# A nanobody against a Frankia YciI family protein

The target is a YciI family protein from an unclassified Frankia, possibly one domain of a longer chain. The site is mostly helical surface with adjoining loops, mixing acidic side chains with small nonpolar ones.

Target sequence: MADLNRYELVVLRQGRPHPARGEDADYDRRQVEHLQYLESLRAGGSLVLYGGSDEPDTALRAALLFRTGSLDEARAAAEADPLVQAGYLAIEVVPFVSGFRAPERSLRSVDQ

Starting nanobody (VHH): QVQLQESGGGLVQAGGSLRLSCAKSGRPISLGTMGWFRQAPGKEREFVAAILLRSGITNYADSVKGRFTILRDKGMNTAYLQMNSLEPEDTAVYYCAATRKPSFKPEKFGFWGQGTQVTVSS

Predicted complex (target, then binder):
């Protein structure tokens, strides 16, 4: 039986309507702060992976894969996100189990 | 119960630095949060910084970002607030606070120290 890795998945969904980029200084600032915040969590080791959809009409805006060991820790971290604090993003936290993670480089390049 | 005792307050010139310590005793809260709040005369108590004890994830009020750093010791019994580039507006009573669960929401902090005065002169 394969061992499974346990994580905390945070799904960021569209919250309240937001201004277009460039139309609201507070929103624009929070977008910059949001990305800086996510990178700080990744650099600190708590956030394994973050990414998002650039499709304008998706319910899922971003996914954050945490390795804190606690759903409550991951929730607290996500709640501190500047876009979440302003209500532009909503969060959902779920336990997440992974059995495999593909290497970041192609296996063909290794075989050559 | 959880008891919190602050130390390190005092008088400092603007631009200076000060480090506050908060010792936690009593029942363990190693999966909780420790943080700092402050209250200037005539103002509401406000959040300054907090750290999730298990992961080390931190959160700061906008007014102190880049100037203050919250740290914890390995045993998770002491939290520190390193305050640099102090301004007269930082003058307040600083309270150590804690929760049993991970949270940066001010209303979740249920354990409080007695406070320590920080005064920043021009």
């Amino acid at each position: 039986m394969a061992d499974l890795n346990r994580y905390e998945l945070v799904v960021l969904r569209q919250g309240r309507p937001h201004p277009a980029r460039g139309e609201d200084a507070d929103y624009d600032r929070r977008q910059v702060e949001h990305l800086q915040y996510l990178e700080s969590l990744r650099a600190g080791g708590s956030l394994v992976l973050y990414g998002g959809s650039d499709e304008p009409d998706t319910a899922l805006r971003a996914a954050l894969l945490f390795r804190t060991g606690s759903l409550d820790e991951a929730r607290a971290a996500a709640e501190a996100d500047p876009l979440v604090q302003a209500g532009y993003l909503a969060i959902e936290v779920v336990p997440f189990v992974s059995g495999f993670r593909a290497p970041e480089r192609s296996l063909r390049s290794v075989d050559q | 119960q959880v008891q919190l005792q602050e130390s390190g307050g005092g008088l400092v010139q603007a631009g200076g630095s000060l480090r506050l310590s908060c010792a936690k005793s009593g029942r363990p809260i190693s999966l909780g949060t420790m943080g700092w709040f402050r209250q200037a005369p005539g103002k509401e108590r406000e959040f300054v910084a907090a750290i999730l004890l298990r992961s080390g994830i931190t959160n700061y009020a906008d007014s102190v970002k880049g100037r203050f750093t919250i740290l914890r010791d390995k045993g998770m019994n002491t939290a520190y607030l390193q305050m640099n580039s102090l301004e007269p507006e930082d003058t307040a009573v600083y309270y150590c606070a804690a929760t049993r669960k991970p949270s940066f929401k001010p209303e979740k902090f249920g354990f409080w120290g007695q406070g320590t005065q920080v005064t920043v002169s021009s």

Residues are numbered sequentially along each chain, not by an antibody scheme. The structures and binding changes described here are all computed predictions, not measurements.

The binder's CDR2 and CDR3 loops meet a target helix bearing Asp72, Glu73, Ala76, Ala77, Glu79 and Ala80. CDR2 also reaches the target's Leu41, Ser46 and Thr68. Mutated residues always belong to the binder.

## CDR2 beside the Thr68 loop

Round 1 puts threonine in place of Arg54, which hydrogen-bonds to the backbone of the target's Thr68. The variant is likely to bind far less avidly than the starting design. It cannot be placed reliably on the target; threonine may be too short to reach that backbone.

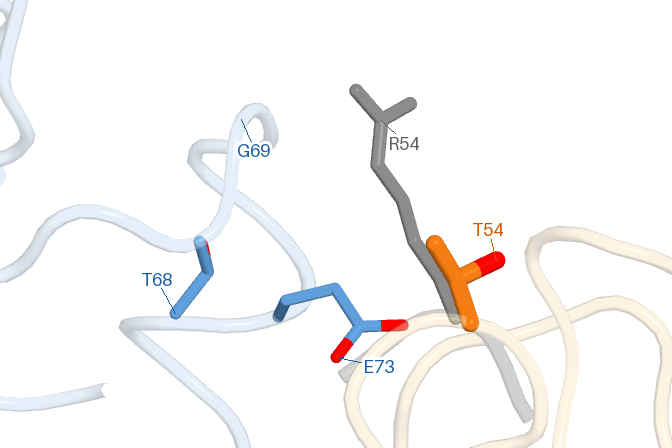
Threonine (orange) in place of Arg54 (gray), overlaid on the earlier pose, with target Thr68, Gly69 and Glu73 in blue. These views use one predicted model apiece and draw its polar contacts as dashes; the text goes by what most predictions agree on, which may be fewer bonds.

Round 2 tries aspartate in place of Ser55, which rests against the target's Thr68 and hydrogen-bonds to Glu73. Relative to the starting design, this is likely to be highly detrimental to binding. No dependable arrangement emerges, plausibly because a hydrogen-bond donor becomes a negative charge beside an acidic partner.

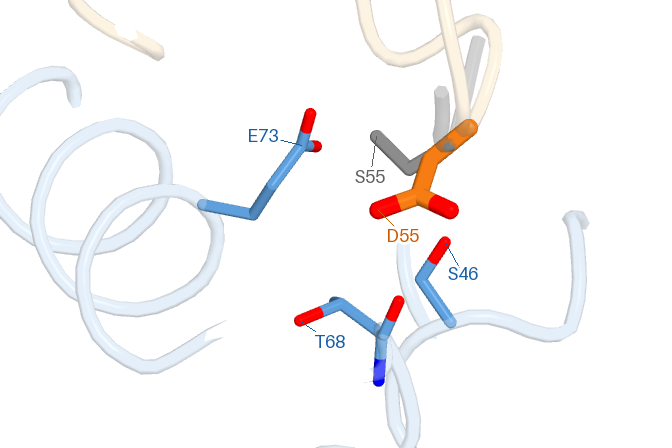
Aspartate in place of Ser55, overlaid on the earlier pose, with target Ser46, Thr68 and Glu73.

Round 3 has histidine in place of Ile57, which nestles among the target's Leu41, Ser46 and Ala77. Following this mutation, the target is predicted to be bound much more weakly. The variant's position is uncertain, but a flat, polar ring probably suits this largely nonpolar patch poorly.

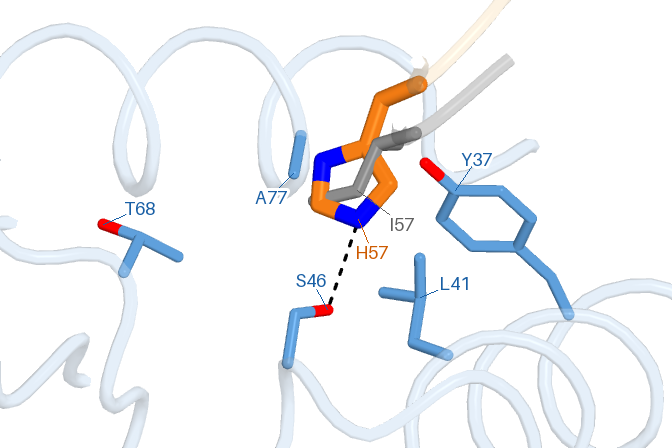
Histidine in place of Ile57, with target Tyr37, Leu41, Ser46, Thr68 and Ala77.

## CDR3 near Ala76

Round 4 places glutamate in place of Ser103, which only grazes the target's Ala76. What this does, basically, is leave predicted binding as it was, so serine stays. The glutamate lies near the like-charged target Glu79. Elsewhere, the binder's Arg54 gains a hydrogen bond to the target's Gly69 backbone, and its Asp62 forms a salt bridge with the target's Arg29. These gains may offset the repulsion.

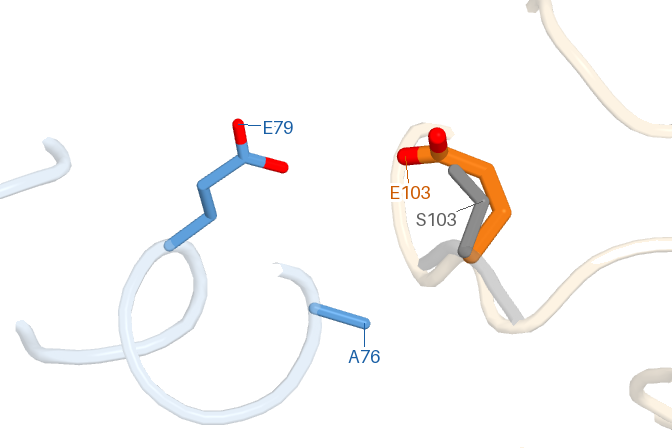
Glutamate in place of Ser103, with target Ala76 and Glu79.

## Position 54 and the target backbone

Round 5 tries glutamine in place of Arg54, the partner of the target's Thr68 backbone. The predicted outcome is a large loss of affinity, with no trustworthy model of the complex. Glutamine can donate hydrogen bonds, so arginine's extra reach or positive charge may be what matters.

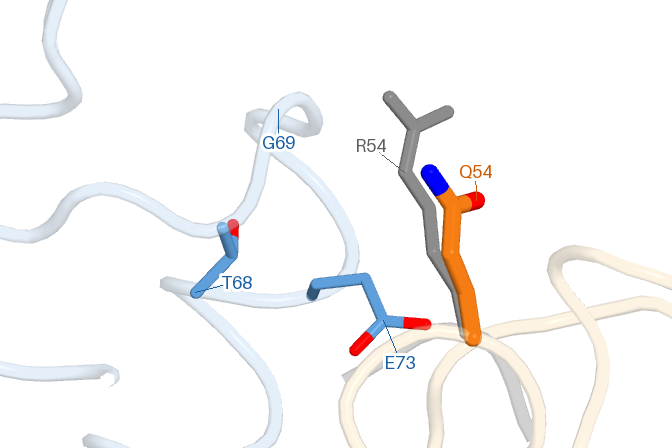
Glutamine in place of Arg54, overlaid on the earlier pose, with target Thr68, Gly69 and Glu73.

Round 6 puts tyrosine in place of Arg54, at the same backbone contact. This variant is likely to bind far less avidly than the starting design, and its placement is unresolved. Tyrosine is long but rigid and uncharged, suggesting that size alone is not enough.

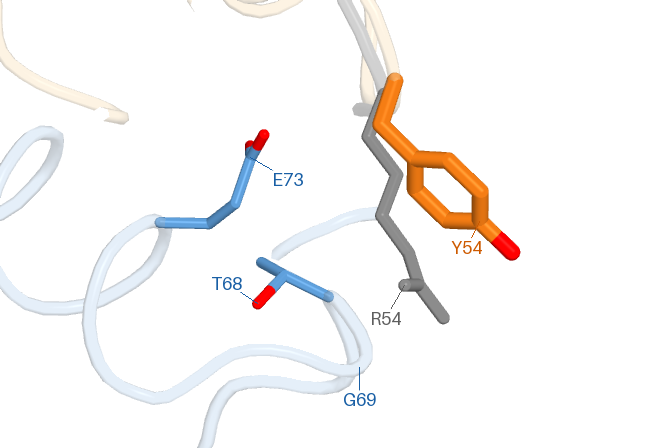
Tyrosine in place of Arg54, overlaid on the earlier pose, with target Thr68, Gly69 and Glu73.

## CDR3 opposite Glu79

Round 7 has arginine in place of Lys105, which forms a salt bridge with the target's Glu79. The mutation is likely beneficial for binding, and this variant becomes the best design so far. Arginine keeps the same bridge. Its guanidinium group may meet the carboxylate more favorably, but the contacts alone do not explain the gain.

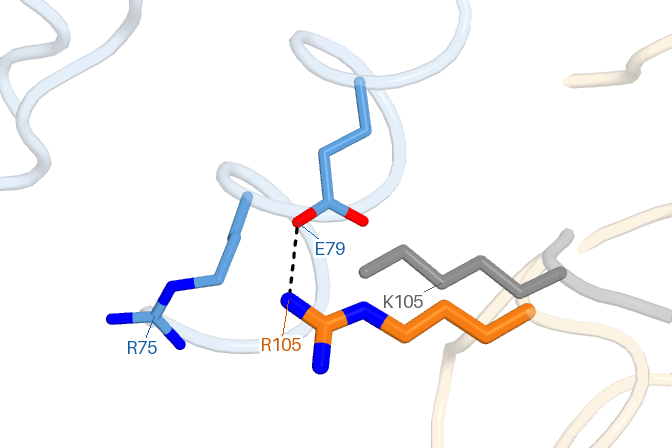
Arginine in place of Lys105, with target Arg75 and Glu79.

## CDR2 at the Thr68 backbone

Round 8 again puts threonine in place of Arg54, which still bonds to the target's Thr68 backbone, now with Arg105 present. The target is expected to be bound far worse than by the best design so far. Again the variant finds no reliable position, so the CDR3 mutation apparently cannot compensate for losing Arg54.

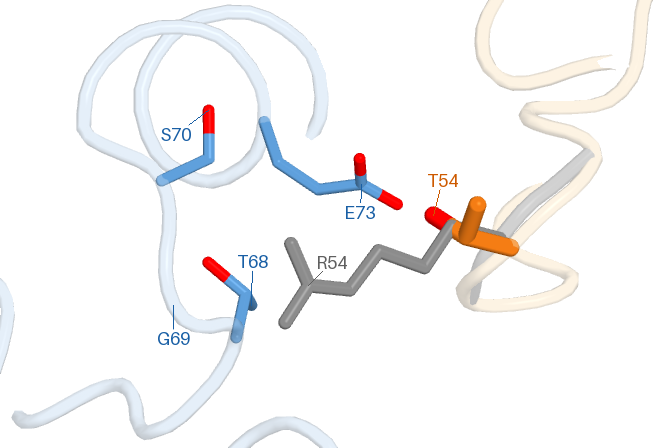
Threonine in place of Arg54, overlaid on the earlier pose, with target Thr68, Gly69, Ser70 and Glu73.

## CDR3 over the helix alanines

Round 9 tries arginine in place of Ser103, at its light contact with the target's Ala76. The effect is to reduce predicted binding, and the mutation is dropped. Arginine also merely brushes Ala76, while a salt bridge that the best design so far makes between binder Asp62 and target Arg30 disappears. A small shift of the whole binder may be responsible; the local contacts offer no explanation.

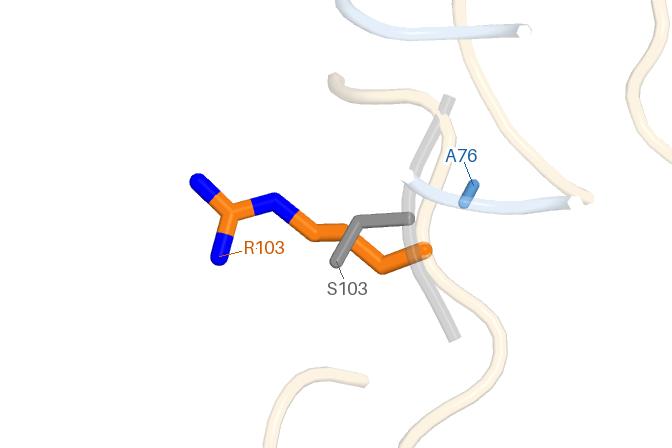
Arginine in place of Ser103, with target Ala76.

Round 10 puts isoleucine in place of Phe104, which covers the target's Ala76 and Ala80. The prediction is essentially no change in affinity, and phenylalanine is retained. Isoleucine lies against Glu79 and Ala80 instead, and the binder's Arg105 adds close contact with Glu79. This surface seems to accept nonpolar cover without needing a ring.

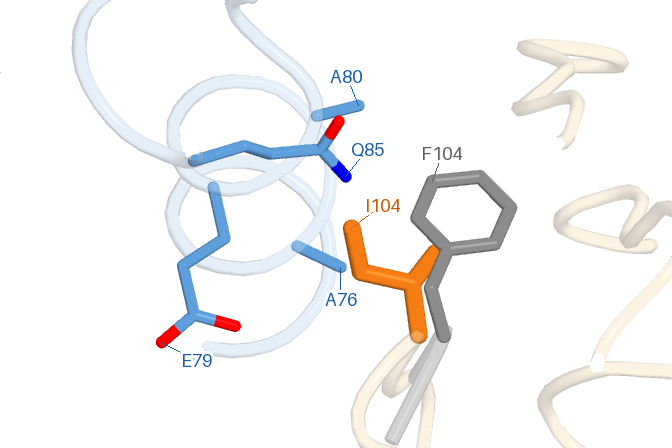
Isoleucine in place of Phe104, with target Ala76, Glu79, Ala80 and Gln85.

## CDR2 around Glu73

Round 11 has isoleucine in place of Ser55, which in the best design so far sits against the target's Glu73 and hydrogen-bonds to it through both side chain and backbone. The variant is likely to bind much less avidly, and the complex cannot be modelled with confidence. Like aspartate, isoleucine is larger than serine and lacks its hydroxyl, so the position probably needs a small donor.

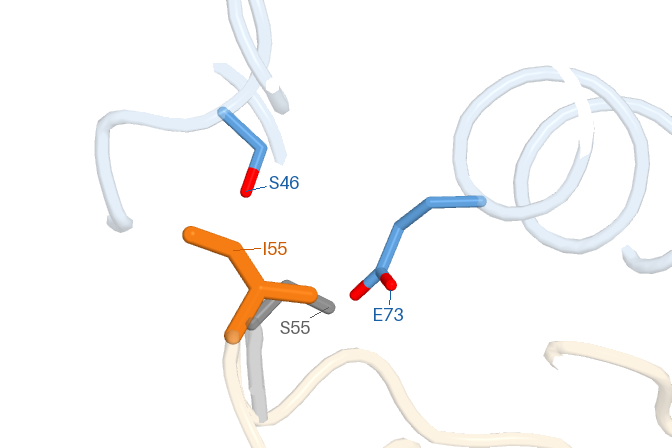
Isoleucine in place of Ser55, overlaid on the earlier pose, with target Ser46 and Glu73.

Round 12 tries asparagine in place of Leu52, which leans on the target's Glu73 and Ala76. Relative to the best design so far, this is likely very detrimental to binding. No clear binding mode remains. Asparagine is close to leucine in size, which points to the loss of nonpolar contact.

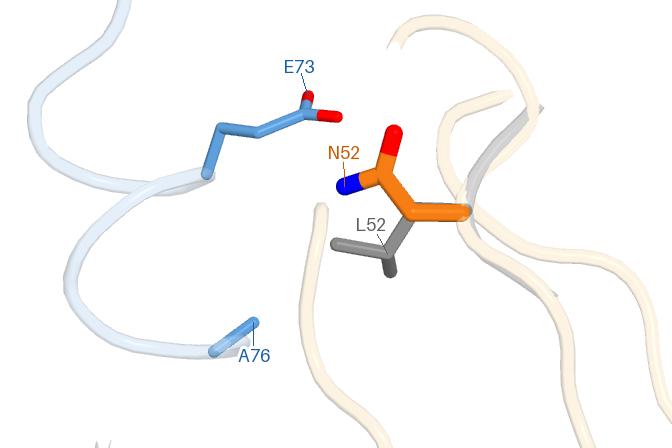
Asparagine in place of Leu52, overlaid on the earlier pose, with target Glu73 and Ala76.

Round 13 puts histidine in place of Leu52, against the same two target residues. Following this mutation, the target is predicted to be bound far more weakly, again without a credible placement. A second polar replacement strengthens the inference that this spot prefers a hydrophobic side chain.

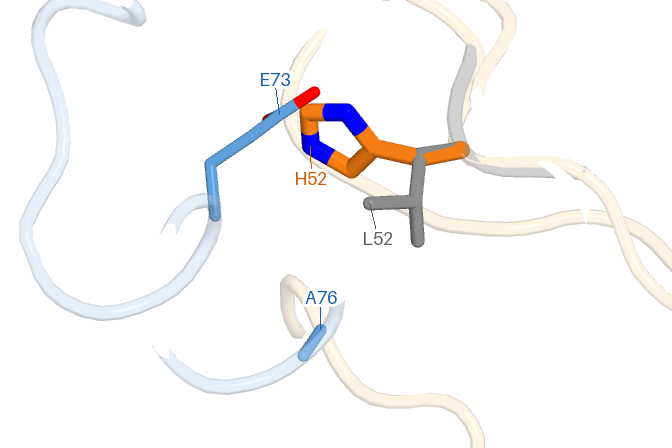
Histidine in place of Leu52, overlaid on the earlier pose, with target Glu73 and Ala76.

Round 14 has arginine in place of Leu53, which makes no consistent contact with the target. What this does is boost predicted binding, giving a new best design so far. The backbones of Arg53 and Arg54 now hydrogen-bond to the target's Glu73, and Ser55 regains contact with Thr68. The binder's Asn59 loses touch with the target's Ala80, and the bridge from Asp62 to the target's Arg30 goes. Since the new bonds use the backbone, arginine may act indirectly, settling the loop around Glu73 or adding positive charge near an acidic surface.

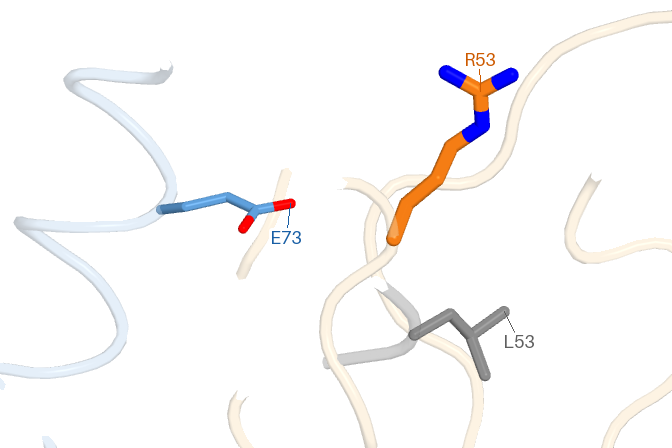
Arginine in place of Leu53, with target Glu73.

## The CDR3 salt bridge

Round 15 tries asparagine in place of Arg105, the partner of the target's Glu79. The predicted outcome is about the same affinity as the best design so far, so arginine stays. Asparagine makes no lasting target contact. The bridge therefore looks dispensable here, perhaps because CDR2 now holds Glu73 more extensively, and it is an uncertain explanation for the gain in round 7.

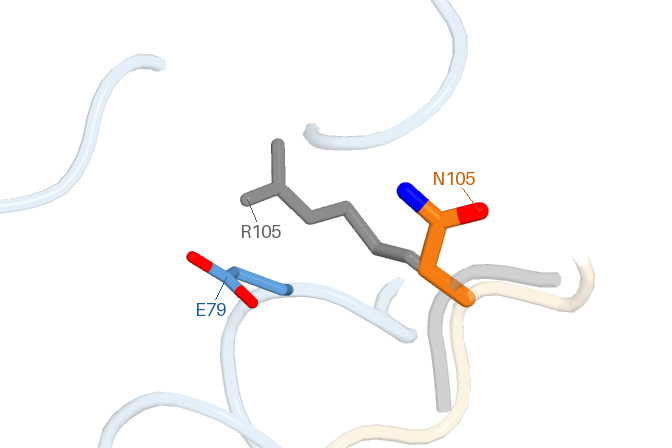
Asparagine in place of Arg105, with target Glu79.

## CDR2 between Gly69 and Glu73

Round 16 puts proline in place of Arg54, which now lies against the target's Gly69, hydrogen-bonds to that residue's backbone, and bonds to Glu73 through its own backbone. The variant is likely to bind far less avidly than the best design so far, and has no reliable placement. Proline lacks both the long charged side chain and a backbone NH, so it probably forfeits both bonds.

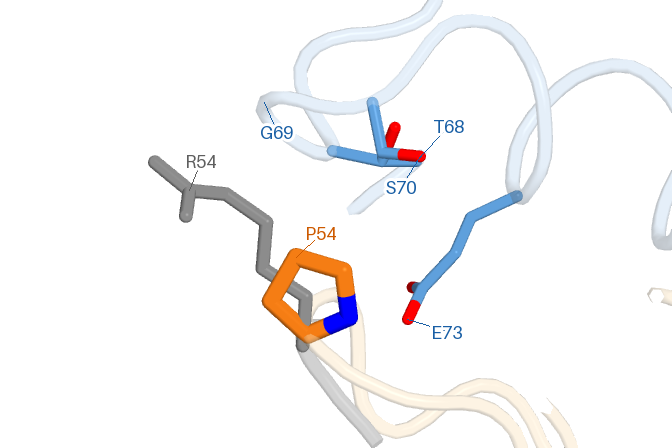
Proline in place of Arg54, overlaid on the earlier pose, with target Thr68, Gly69, Ser70 and Glu73.

## The resulting complex

The best design overall comes from round 14 and carries arginine in place of both Leu53 and Lys105. It is predicted to bind far better than the starting nanobody, although its modelled interface is only moderately confident.

Final nanobody: QVQLQESGGGLVQAGGSLRLSCAKSGRPISLGTMGWFRQAPGKEREFVAAILRRSGITNYADSVKGRFTILRDKGMNTAYLQMNSLEPEDTAVYYCAATRKPSFRPEKFGFWGQGTQVTVSS

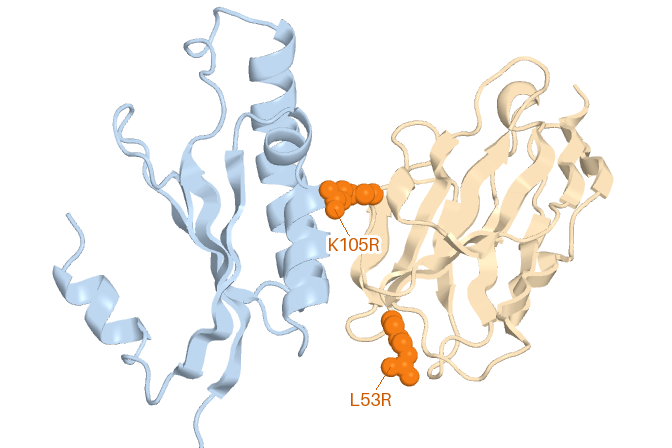
The final complex, with the target pale blue, the binder pale orange and the side chains that differ from the start as orange spheres.

## What this target wants from a binder

The predictions favor a CDR2 closely fitted around the target's Glu73, which takes hydrogen bonds from the backbone of binder residues 53 to 55 and from the Ser55 side chain. They favor arginine at 53, a small hydroxyl at 55, and a long, positive arginine at 54 reaching the backbone of the target's Thr68–Gly69 loop. On either side, aliphatic Leu52 and Ile57 cover the target's Ala76 and its Leu41–Ala77 patch.

CDR3 appears more forgiving. Position 104 accepts phenylalanine or isoleucine near the target's Ala80. Arginine is favored over lysine at 105, though asparagine does about as well once Arg53 is present. The binder's Pro102, against the target's Asp72 and Glu73, is untested, as is its Asp62, which ends up near the like-charged target Glu33.

The predictions argue against replacing Arg54, putting acidic or bulky side chains at 55, introducing polar ones at 52 or 57, and placing arginine at 103.